Editing a minibinder against endoribonuclease L-PSP

The target is endoribonuclease L-PSP, a bacterial protein from Pseudomonadota. The site lies along a helix bearing charged residues and glycines, and takes in the loop after it, a nearby strand and part of the C-terminal tail.

Target sequence: MTLRNRATVLALTTVLAGAGHAGSVQAASEAVYYRQPESAQPFSEAVRAGDLLIVSGQIGKVAGATPEETFERSARQALDRIGQILGRHGSGFDDVVKCTVMLTDMKTWPAFNAVYASYFKPDRLPARSAFGVTSLAREAPLEVECWAYAPLAPAGR

Starting binder, 92 residues: MKENEFEFVQRYNERFRNVYLNGEYVAFIPGEIDDETEETKYYIELAKPSEVNGRIVRHAEEKLPDKWKSLEEAKKAIEKLKEYVKKEILGE

Modelled complex:
Amino acid sequence: MTLRNRATVLALTTVLAGAGHAGSVQAASEAVYYRQPESAQPFSEAVRAGDLLIVSGQIGKVAGATPEETFERSARQALDRIGQILGRHGSGFDDVVKCTVMLTDMKTWPAFNAVYASYFKPDRLPARSAFGVTSLAREAPLEVECWAYAPLAPAGR
Amino acid sequence: MKENEFEFVQRYNERFRNVYLNGEYVAFIPGEIDDETEETKYYIELAKPSEVNGRIVRHAEEKLPDKWKSLEEAKKAIEKLKEYVKKEILGE
């Protein structure tokens, strides 16, 4: 599910040249919190802390014809949602340095790895923790959280 | 890199593109799978600038209301917005 963002740039703690709001903050090391404008959930979509872009955990839950297909589709949805958030920040999986993986059934570990590996270049695999949990929101079979190293640069790639 | 031409960069799969103009990140084109039809629909999200600790950051927050049936149609659509992007996103 793609997050719906409107032109809320001026609502962040930043002020562009010419935008001129009293809420502008120039403090060193201040983190930036990115919310979904239409979400009531008590967490940010992502937080930028200096060069790190920390993406909130994403669940996936997509029905398939078999339990194996359901898990595969669910894993792809979770990772695609991370990719959408990274993309909105001009980033991508090539910038990811750490992921945390939560599975409600550790028997799905090999199936998760197969899907997960398709999102990364073999020489840019991030650091990772993976473990079992009792349950996840909306009875999802998995949740994935990733951090990206995405320094701010003028050329923006 | 070509002057005044959009560059469409694939980061991880064929359904997403980061969009640059003159070296600046200006838009995101996500492909979303429609739950009812299983077809992919494409959107354009413009990356308006904001200030973070004295630096300019571009974050795709302005989602255009339209959707496109293919990545190529979305690319054609943003090409028609080039002057708007230059003025409103790049501040030219």

All structures and outcomes here are computed rather than measured, with each effect judged by comparing predicted interfaces. Each candidate is made from, and compared with, the best design so far, called the incumbent. Edits are always to the binder, and the target's residues are identified as such.

1. Problem: What does E51F/E61I do, replacing glutamates in the binder's fifth strand and a loop with hydrophobic residues? Solution: The candidate ranks far lower, and the starting design remains the incumbent. Neither glutamate has a steady target contact, yet without them the binder can no longer be placed reliably. The contacts do not explain this, though exposed hydrophobic groups may suit the binder's surface poorly.

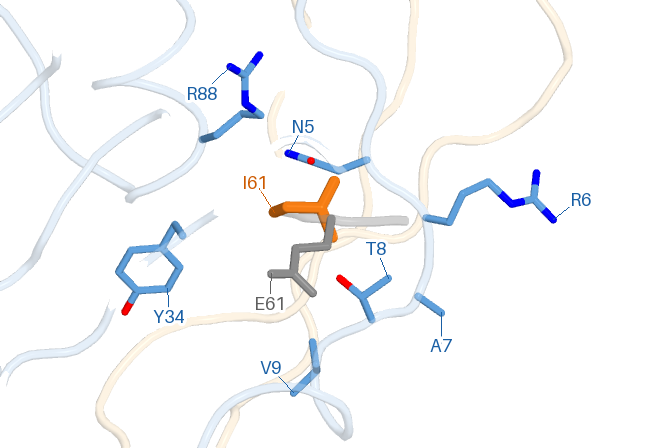
E61I is shown with target Y34, R88 and N5 to V9, with the old side chain gray, the new one orange and target residues blue. Dashes in these pictures mark polar contacts in a single prediction; the description keeps to bonds found in a majority of the models.

2. Problem: How does F28Y, which adds a hydroxyl to a ring in the third strand, affect the ranking? Solution: It stays about level, and the edit is not kept. The pose shifts, but tyrosine lies against target Q84, G87 and R88 just as phenylalanine does. The shared ring seems to do the work, with no evident benefit from the hydroxyl.

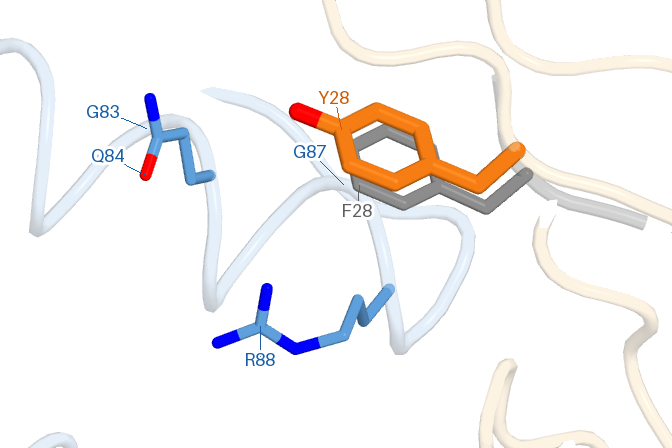
F28Y is shown with target G83, Q84, G87 and R88.

3. Problem: What happens when V57E puts an acid in the sixth strand? Solution: The modelled interaction gets stronger, making this the incumbent. Valine touches only target L152, whereas glutamate keeps that contact and also reaches target Y34, resting against it and forming a hydrogen bond. As the pose shifts, binder I56 gains a backbone hydrogen bond with target A153, and binder N18 stops packing against target G90. A carboxylate is a good acceptor for a tyrosine hydroxyl, which plausibly contributes to the gain.

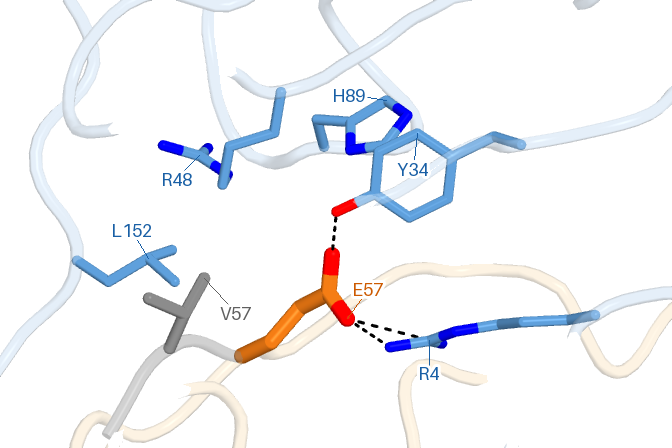
V57E appears with target Y34, H89 and L152.

4. Problem: How does Y25I/E45D fare, removing a third-strand ring and shortening a loop acid? Solution: It ranks far lower and is dropped. In the incumbent, Y25 hydrogen-bonds to the backbone of target G87 and covers target G90, while binder E45 leans on target R88. The candidate has no dependable pose. Shorter side chains may fail to reach the end of the target helix, but either edit could be responsible.

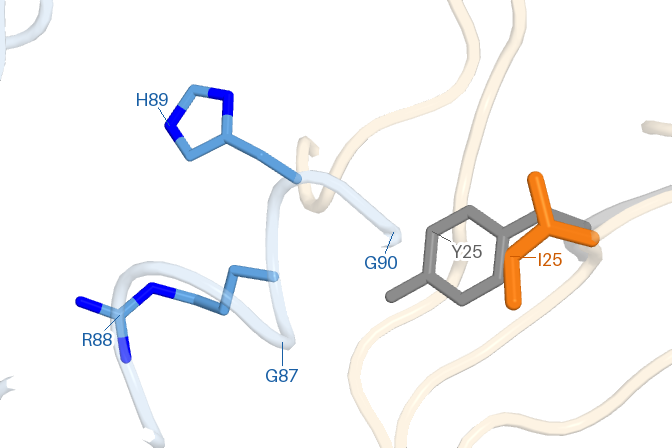
Y25I is drawn with target G87, R88, H89 and G90.

5. Problem: What follows from E24N/K67E, which neutralizes a third-strand acid and reverses a loop charge? Solution: The candidate ranks higher, and both edits are carried forward. Position 24 only grazes target R157 as either residue, and position 67 has no steady target contact before or after. The contacts leave this gain unexplained.

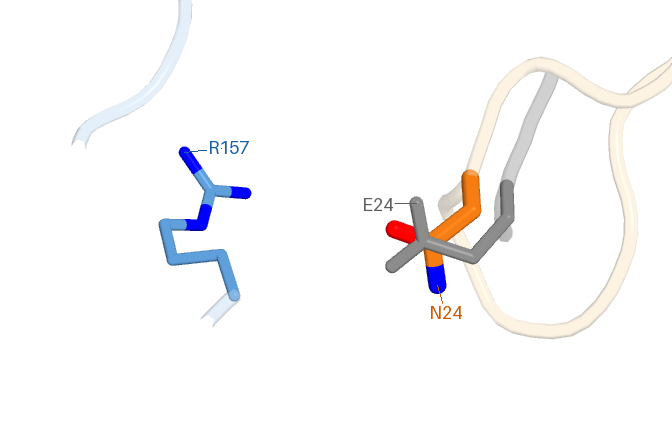
E24N is shown with target R157.

6. Problem: Where does F8Y/Q10E/N13K/Y84K rank, with two edits in the first strand, one in the following loop and one in the binder's helix? Solution: It ranks far higher and becomes the incumbent. Positions 8, 10 and 84 make no lasting target contact in either design. N13 hydrogen-bonds to target D80, whereas the lysine merely brushes target S118. Elsewhere, binder F16 gains packing against target D80 and F93, and binder N18 gains a hydrogen bond to the backbone of target G87. Binder Y12 and I56 lose contact with target G83 and A155, respectively. Better seating of the second strand may explain the gain, but no single edit can be credited.

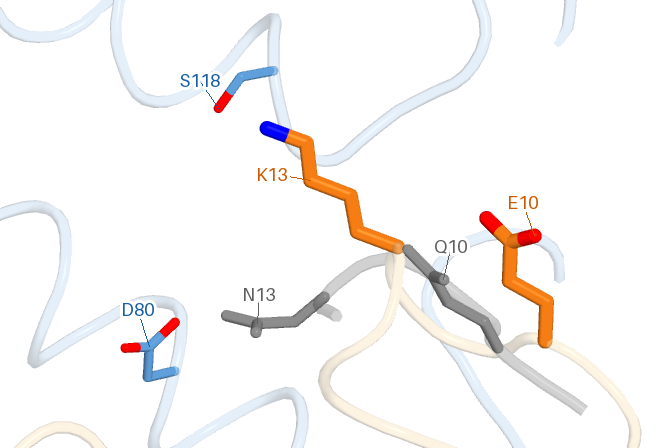
N13K and Q10E appear with target D80 and S118.

7. Problem: What is the effect of Y12I, trading a first-strand ring for a branched aliphatic group? Solution: The modelled interaction gets much weaker, so tyrosine stays. Y12 nestles against target F93 and Y119, and with isoleucine no convincing arrangement of the complex emerges. Hydrophobicity alone appears insufficient here, perhaps because a side chain that branches near the backbone cannot fit this aromatic patch as a flat ring does.

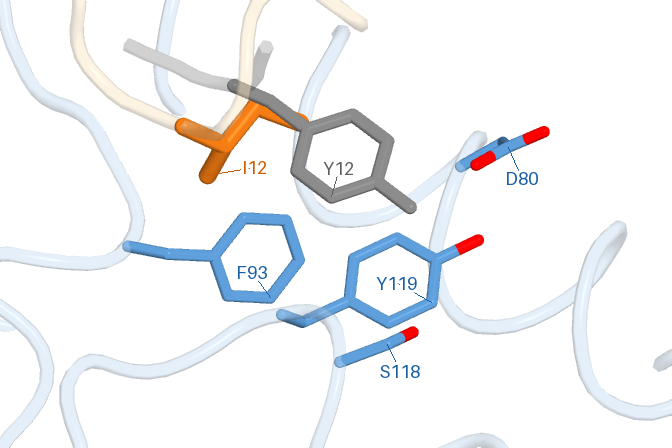
Y12I is drawn with target D80, F93, S118 and Y119.

8. Problem: How does Y25F/E51D compare, removing a third-strand hydroxyl and shortening a fifth-strand acid? Solution: This pair ranks higher and joins the incumbent. F25 gives up the hydrogen bond to target G87, but keeps contact with target G90 and adds target R88. Position 51 still has no steady partner. Binder N53 loses its hydrogen bond to the backbone of target E30, and binder E57 its packing against target Y34. The ring's fit against the arginine may outweigh these losses, although the two edits are not separated.

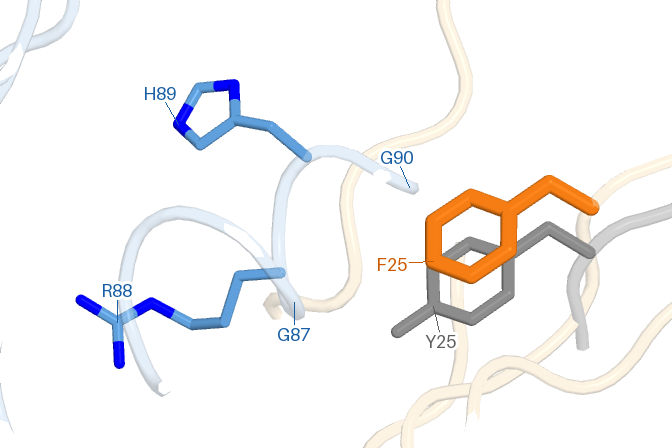
Y25F is shown with target G87, R88, H89 and G90.

9. Problem: What does a small polar amide, introduced by Y12N, do in the first strand? Solution: The candidate ranks lower and is set aside. Asparagine still touches target Y119 and hydrogen-bonds to target D80, but no longer reaches target F93. Binder F16 also loses target D80 and F93. Binder N18 moves its hydrogen bond from the backbone of target G87 to that of target G90, where binder Y20 gains one too. The new polar contacts apparently cannot replace the aromatic packing.

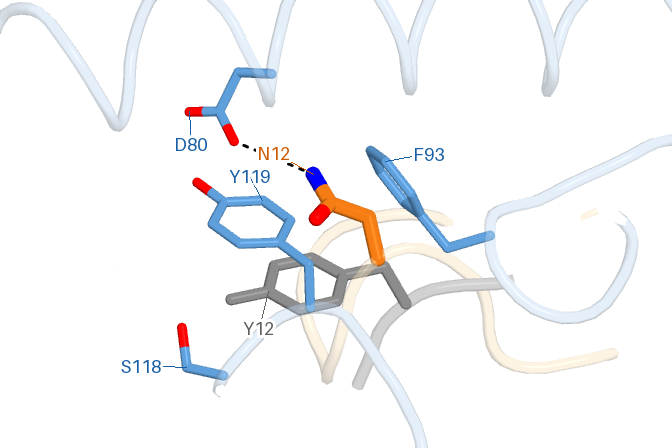
Y12N appears with target D80, F93, S118 and Y119.

10. Problem: What comes of I33D, which swaps a hydrophobic third-strand residue for an acid? Solution: The modelled interaction weakens, and isoleucine is retained. I33 rests against target R76, whereas aspartate makes no steady contact at all. Opposite charges do not guarantee a salt bridge. Arginine also offers a hydrocarbon stem for packing, and aspartate probably forfeits that without reaching the charged tip.

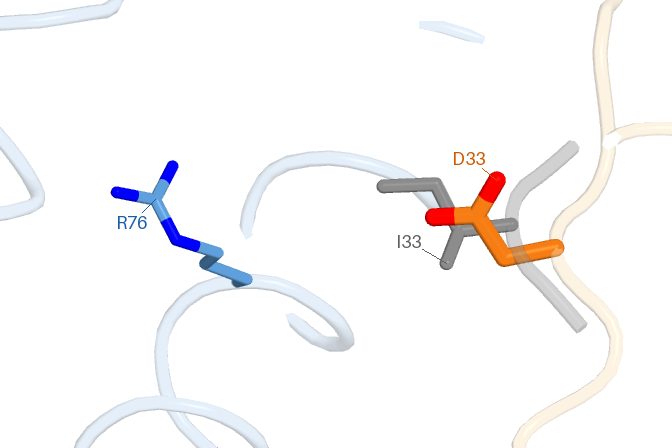
I33D is drawn with target R76.

11. Problem: How does F25Y/H59K fare, restoring the third-strand hydroxyl and putting lysine in a loop? Solution: The ranking is essentially unchanged, and the incumbent stays. Y25 regains the hydrogen bond to the backbone of target G87 but loses packing against target R88. Lysine lies against target Y34 and H89 as histidine does, and binder V52, N53 and E57 pick up contacts. Both edits may be tolerated, or their effects may cancel.

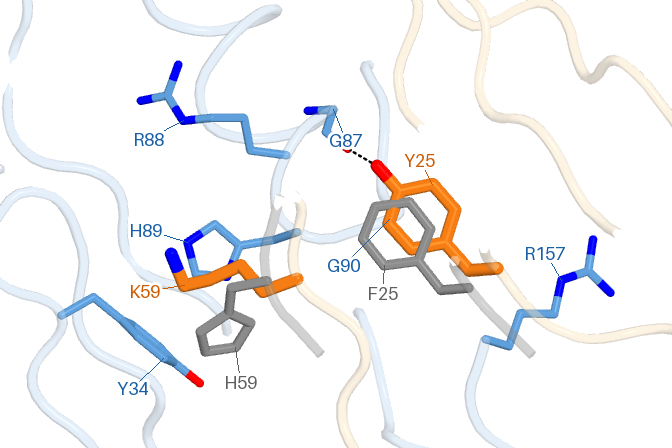
F25Y and H59K are shown with target Y34, G87, R88, H89 and G90.

12. Problem: What happens when E32S/H59S places serines in the third strand and a loop? Solution: The design ranks lower, and neither is kept. S32 hydrogen-bonds to target Q84, which glutamate hardly touches. Binder S59 hydrogen-bonds to target H89, but histidine's packing against target Y34 and H89 is gone. Lost bulk at position 59 is a plausible cause, consistent with the level result of the lysine candidate, though neither change is tested alone.

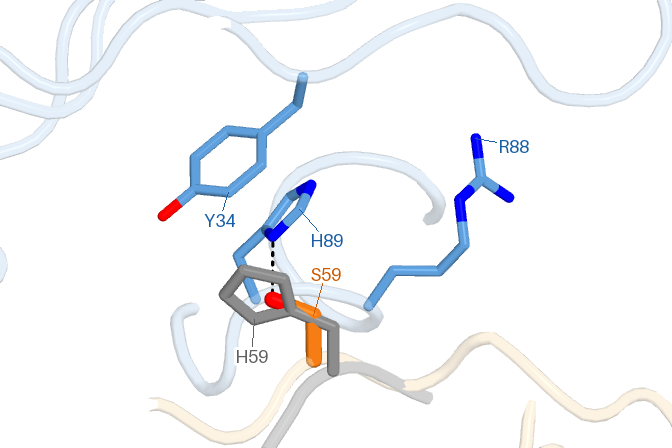
H59S appears with target Y34, R88 and H89.

13. Problem: Where does F16T/F25Y/E45N/H59L rank, with edits in the second and third strands and two loops? Solution: It ranks far lower and is discarded. In the incumbent, F16 spans target D80, G83, Q84 and F93, binder F25 and E45 meet target R88, and binder H59 meets target Y34 and H89. The candidate's placement is too uncertain to give new contacts. Threonine is unlikely to cover as much helix as phenylalanine, but the other edits may share the blame.

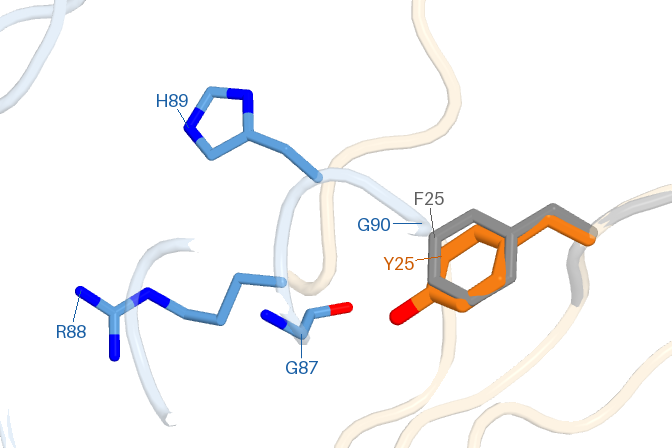
F25Y is drawn with target G87, R88, H89 and G90.

14. Problem: What does R15M do, keeping a long side chain in the second strand but removing its charge? Solution: It makes the modelled interaction weaker, so arginine remains. R15 forms a salt bridge with target D80, which methionine only skims. Binder N53 recovers its hydrogen bond to the backbone of target E30, evidently without making up the difference. This lone edit suggests that the charge pairing matters.

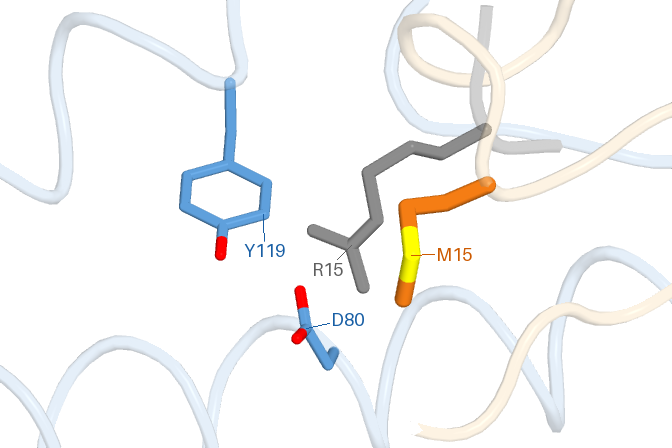
R15M is shown with target D80 and Y119.

15. Problem: How does Y12F/G54L compare, removing a first-strand hydroxyl and enlarging a loop glycine? Solution: It roughly ties with the incumbent and is not adopted. F12 keeps the contacts with target F93 and Y119, and position 54 has no steady partner either way. Binder F16 loses target D80, while binder N53 regains its bond to target E30. Set beside isoleucine and asparagine, phenylalanine suggests that position 12 depends on the ring more than the hydroxyl.

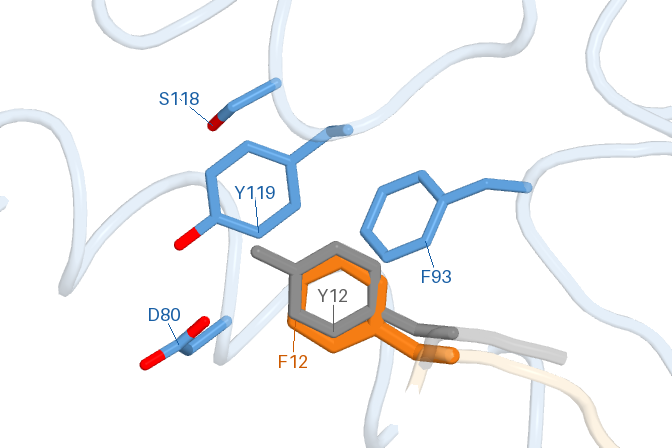
Y12F appears with target D80, F93, S118 and Y119.

16. Problem: What follows from F25L/E45Q, making a third-strand residue aliphatic and a loop acid neutral? Solution: The modelled interaction becomes far weaker, and the incumbent stands. Both original residues press against target R88, and the ring also covers target G90. No trustworthy pose remains after the edits. This echoes Y25I/E45D and may reflect a need for a ring at 25, but both candidates also alter position 45.

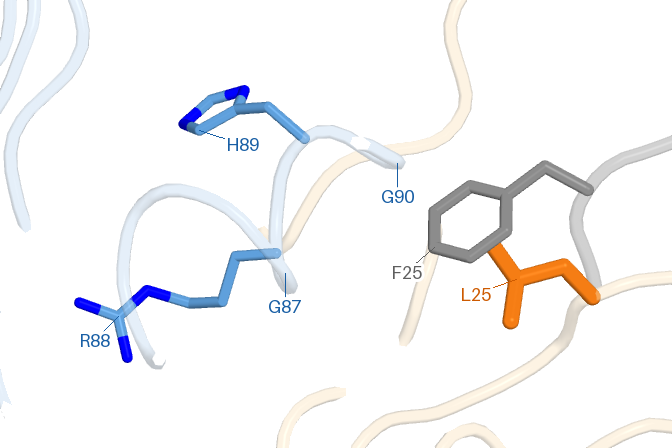
F25L is drawn with target G87, R88, H89 and G90.

17. Problem: What is the effect of F28L/E38G in the third and fourth strands? Solution: The candidate ranks far lower and is rejected. F28 covers target Q84, G87 and R88, whereas leucine touches only the glycine. Removing the E38 side chain ends a close approach to the like-charged target E69, but also a salt bridge with target R73. Binder F16 loses target D80, Q84 and F93, although binder Y20, F25 and V52 gain contacts. Reduced helix coverage, the missing salt bridge and a more flexible strand could all contribute.

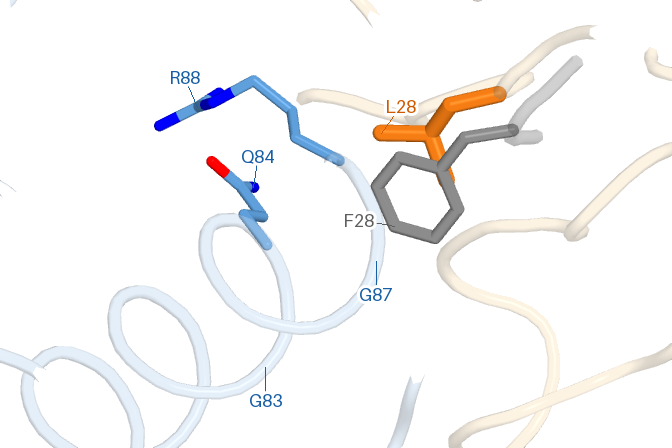
F28L is shown with target G83, Q84, G87 and R88.

18. Problem: How does R11H/I33L/E45N/R55Q fare, changing the first, third and sixth strands and a loop? Solution: It ranks lower, and none of its edits is kept. H11 still lies against target S91 and G92, but lacks arginine's salt bridge with target D95 and hydrogen bond to the backbone of target G90. Binder L33 and N45 only graze target R76 and R88, respectively, where their predecessors pack. Binder Q55 makes fuller contact with target L152. The losses seem to outweigh the gains, though they cannot be apportioned among the edits.

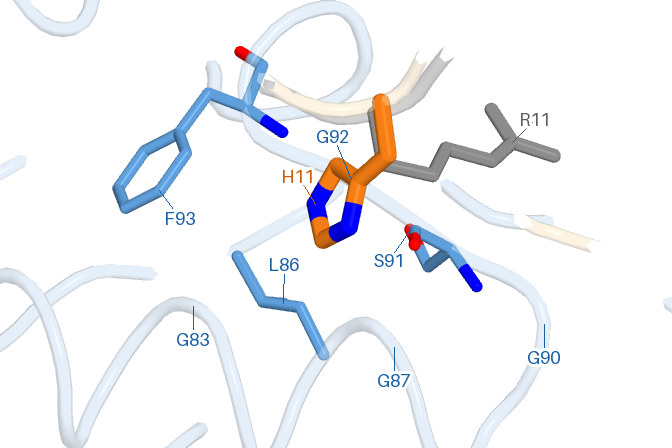
R11H appears with target G90, S91, G92 and F93.

The best design is candidate 8, which carries F8Y/Q10E/N13K/E24N/Y25F/E51D/V57E/K67E/Y84K. It ranks far higher than the start, and its interface is predicted with confidence.

Final sequence: MKENEFEYVERYKERFRNVYLNGNFVAFIPGEIDDETEETKYYIELAKPSDVNGRIERHAEEKLPDEWKSLEEAKKAIEKLKEKVKKEILGE

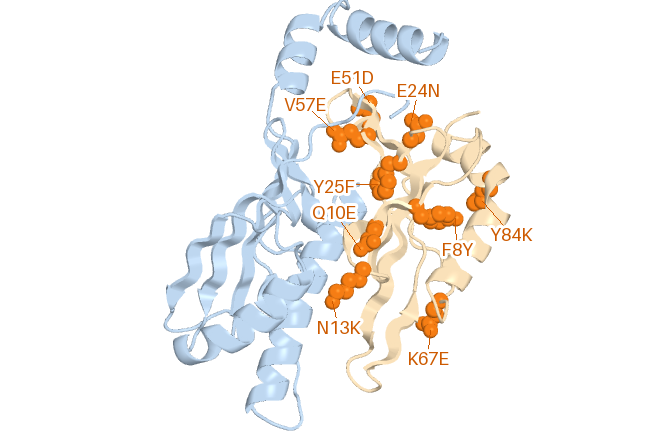
The final complex is shown with the target pale blue, the binder pale orange and the side chains that differ from the start as orange spheres.

Against this target, the predictions favor aromatic rings laid along the helix and its neighboring residues, where glycines probably leave room for flat side chains. Binder position 12 wants tyrosine or phenylalanine against target F93 and Y119. F16 covers target G83 and its neighbors, phenylalanine or tyrosine at 28 covers target Q84, G87 and R88, and a ring at 25 covers target G90.

Around these rings, the predictions favor arginine at 15 for target D80, glutamate at 57 for target Y34, and hydrophobic isoleucine at 33 for target R76. With less certainty, because the edits come in groups, they favor arginine at 11 for target D95, glutamates at 38 and 45 for target R73 and R88, and a side chain at 59 large enough to lie against target Y34 and H89.

They disfavor replacing the rings with aliphatic or small polar residues, removing salt bridges, trading broad packing for a short side chain's hydrogen bond, and making positions 51 and 61 hydrophobic together.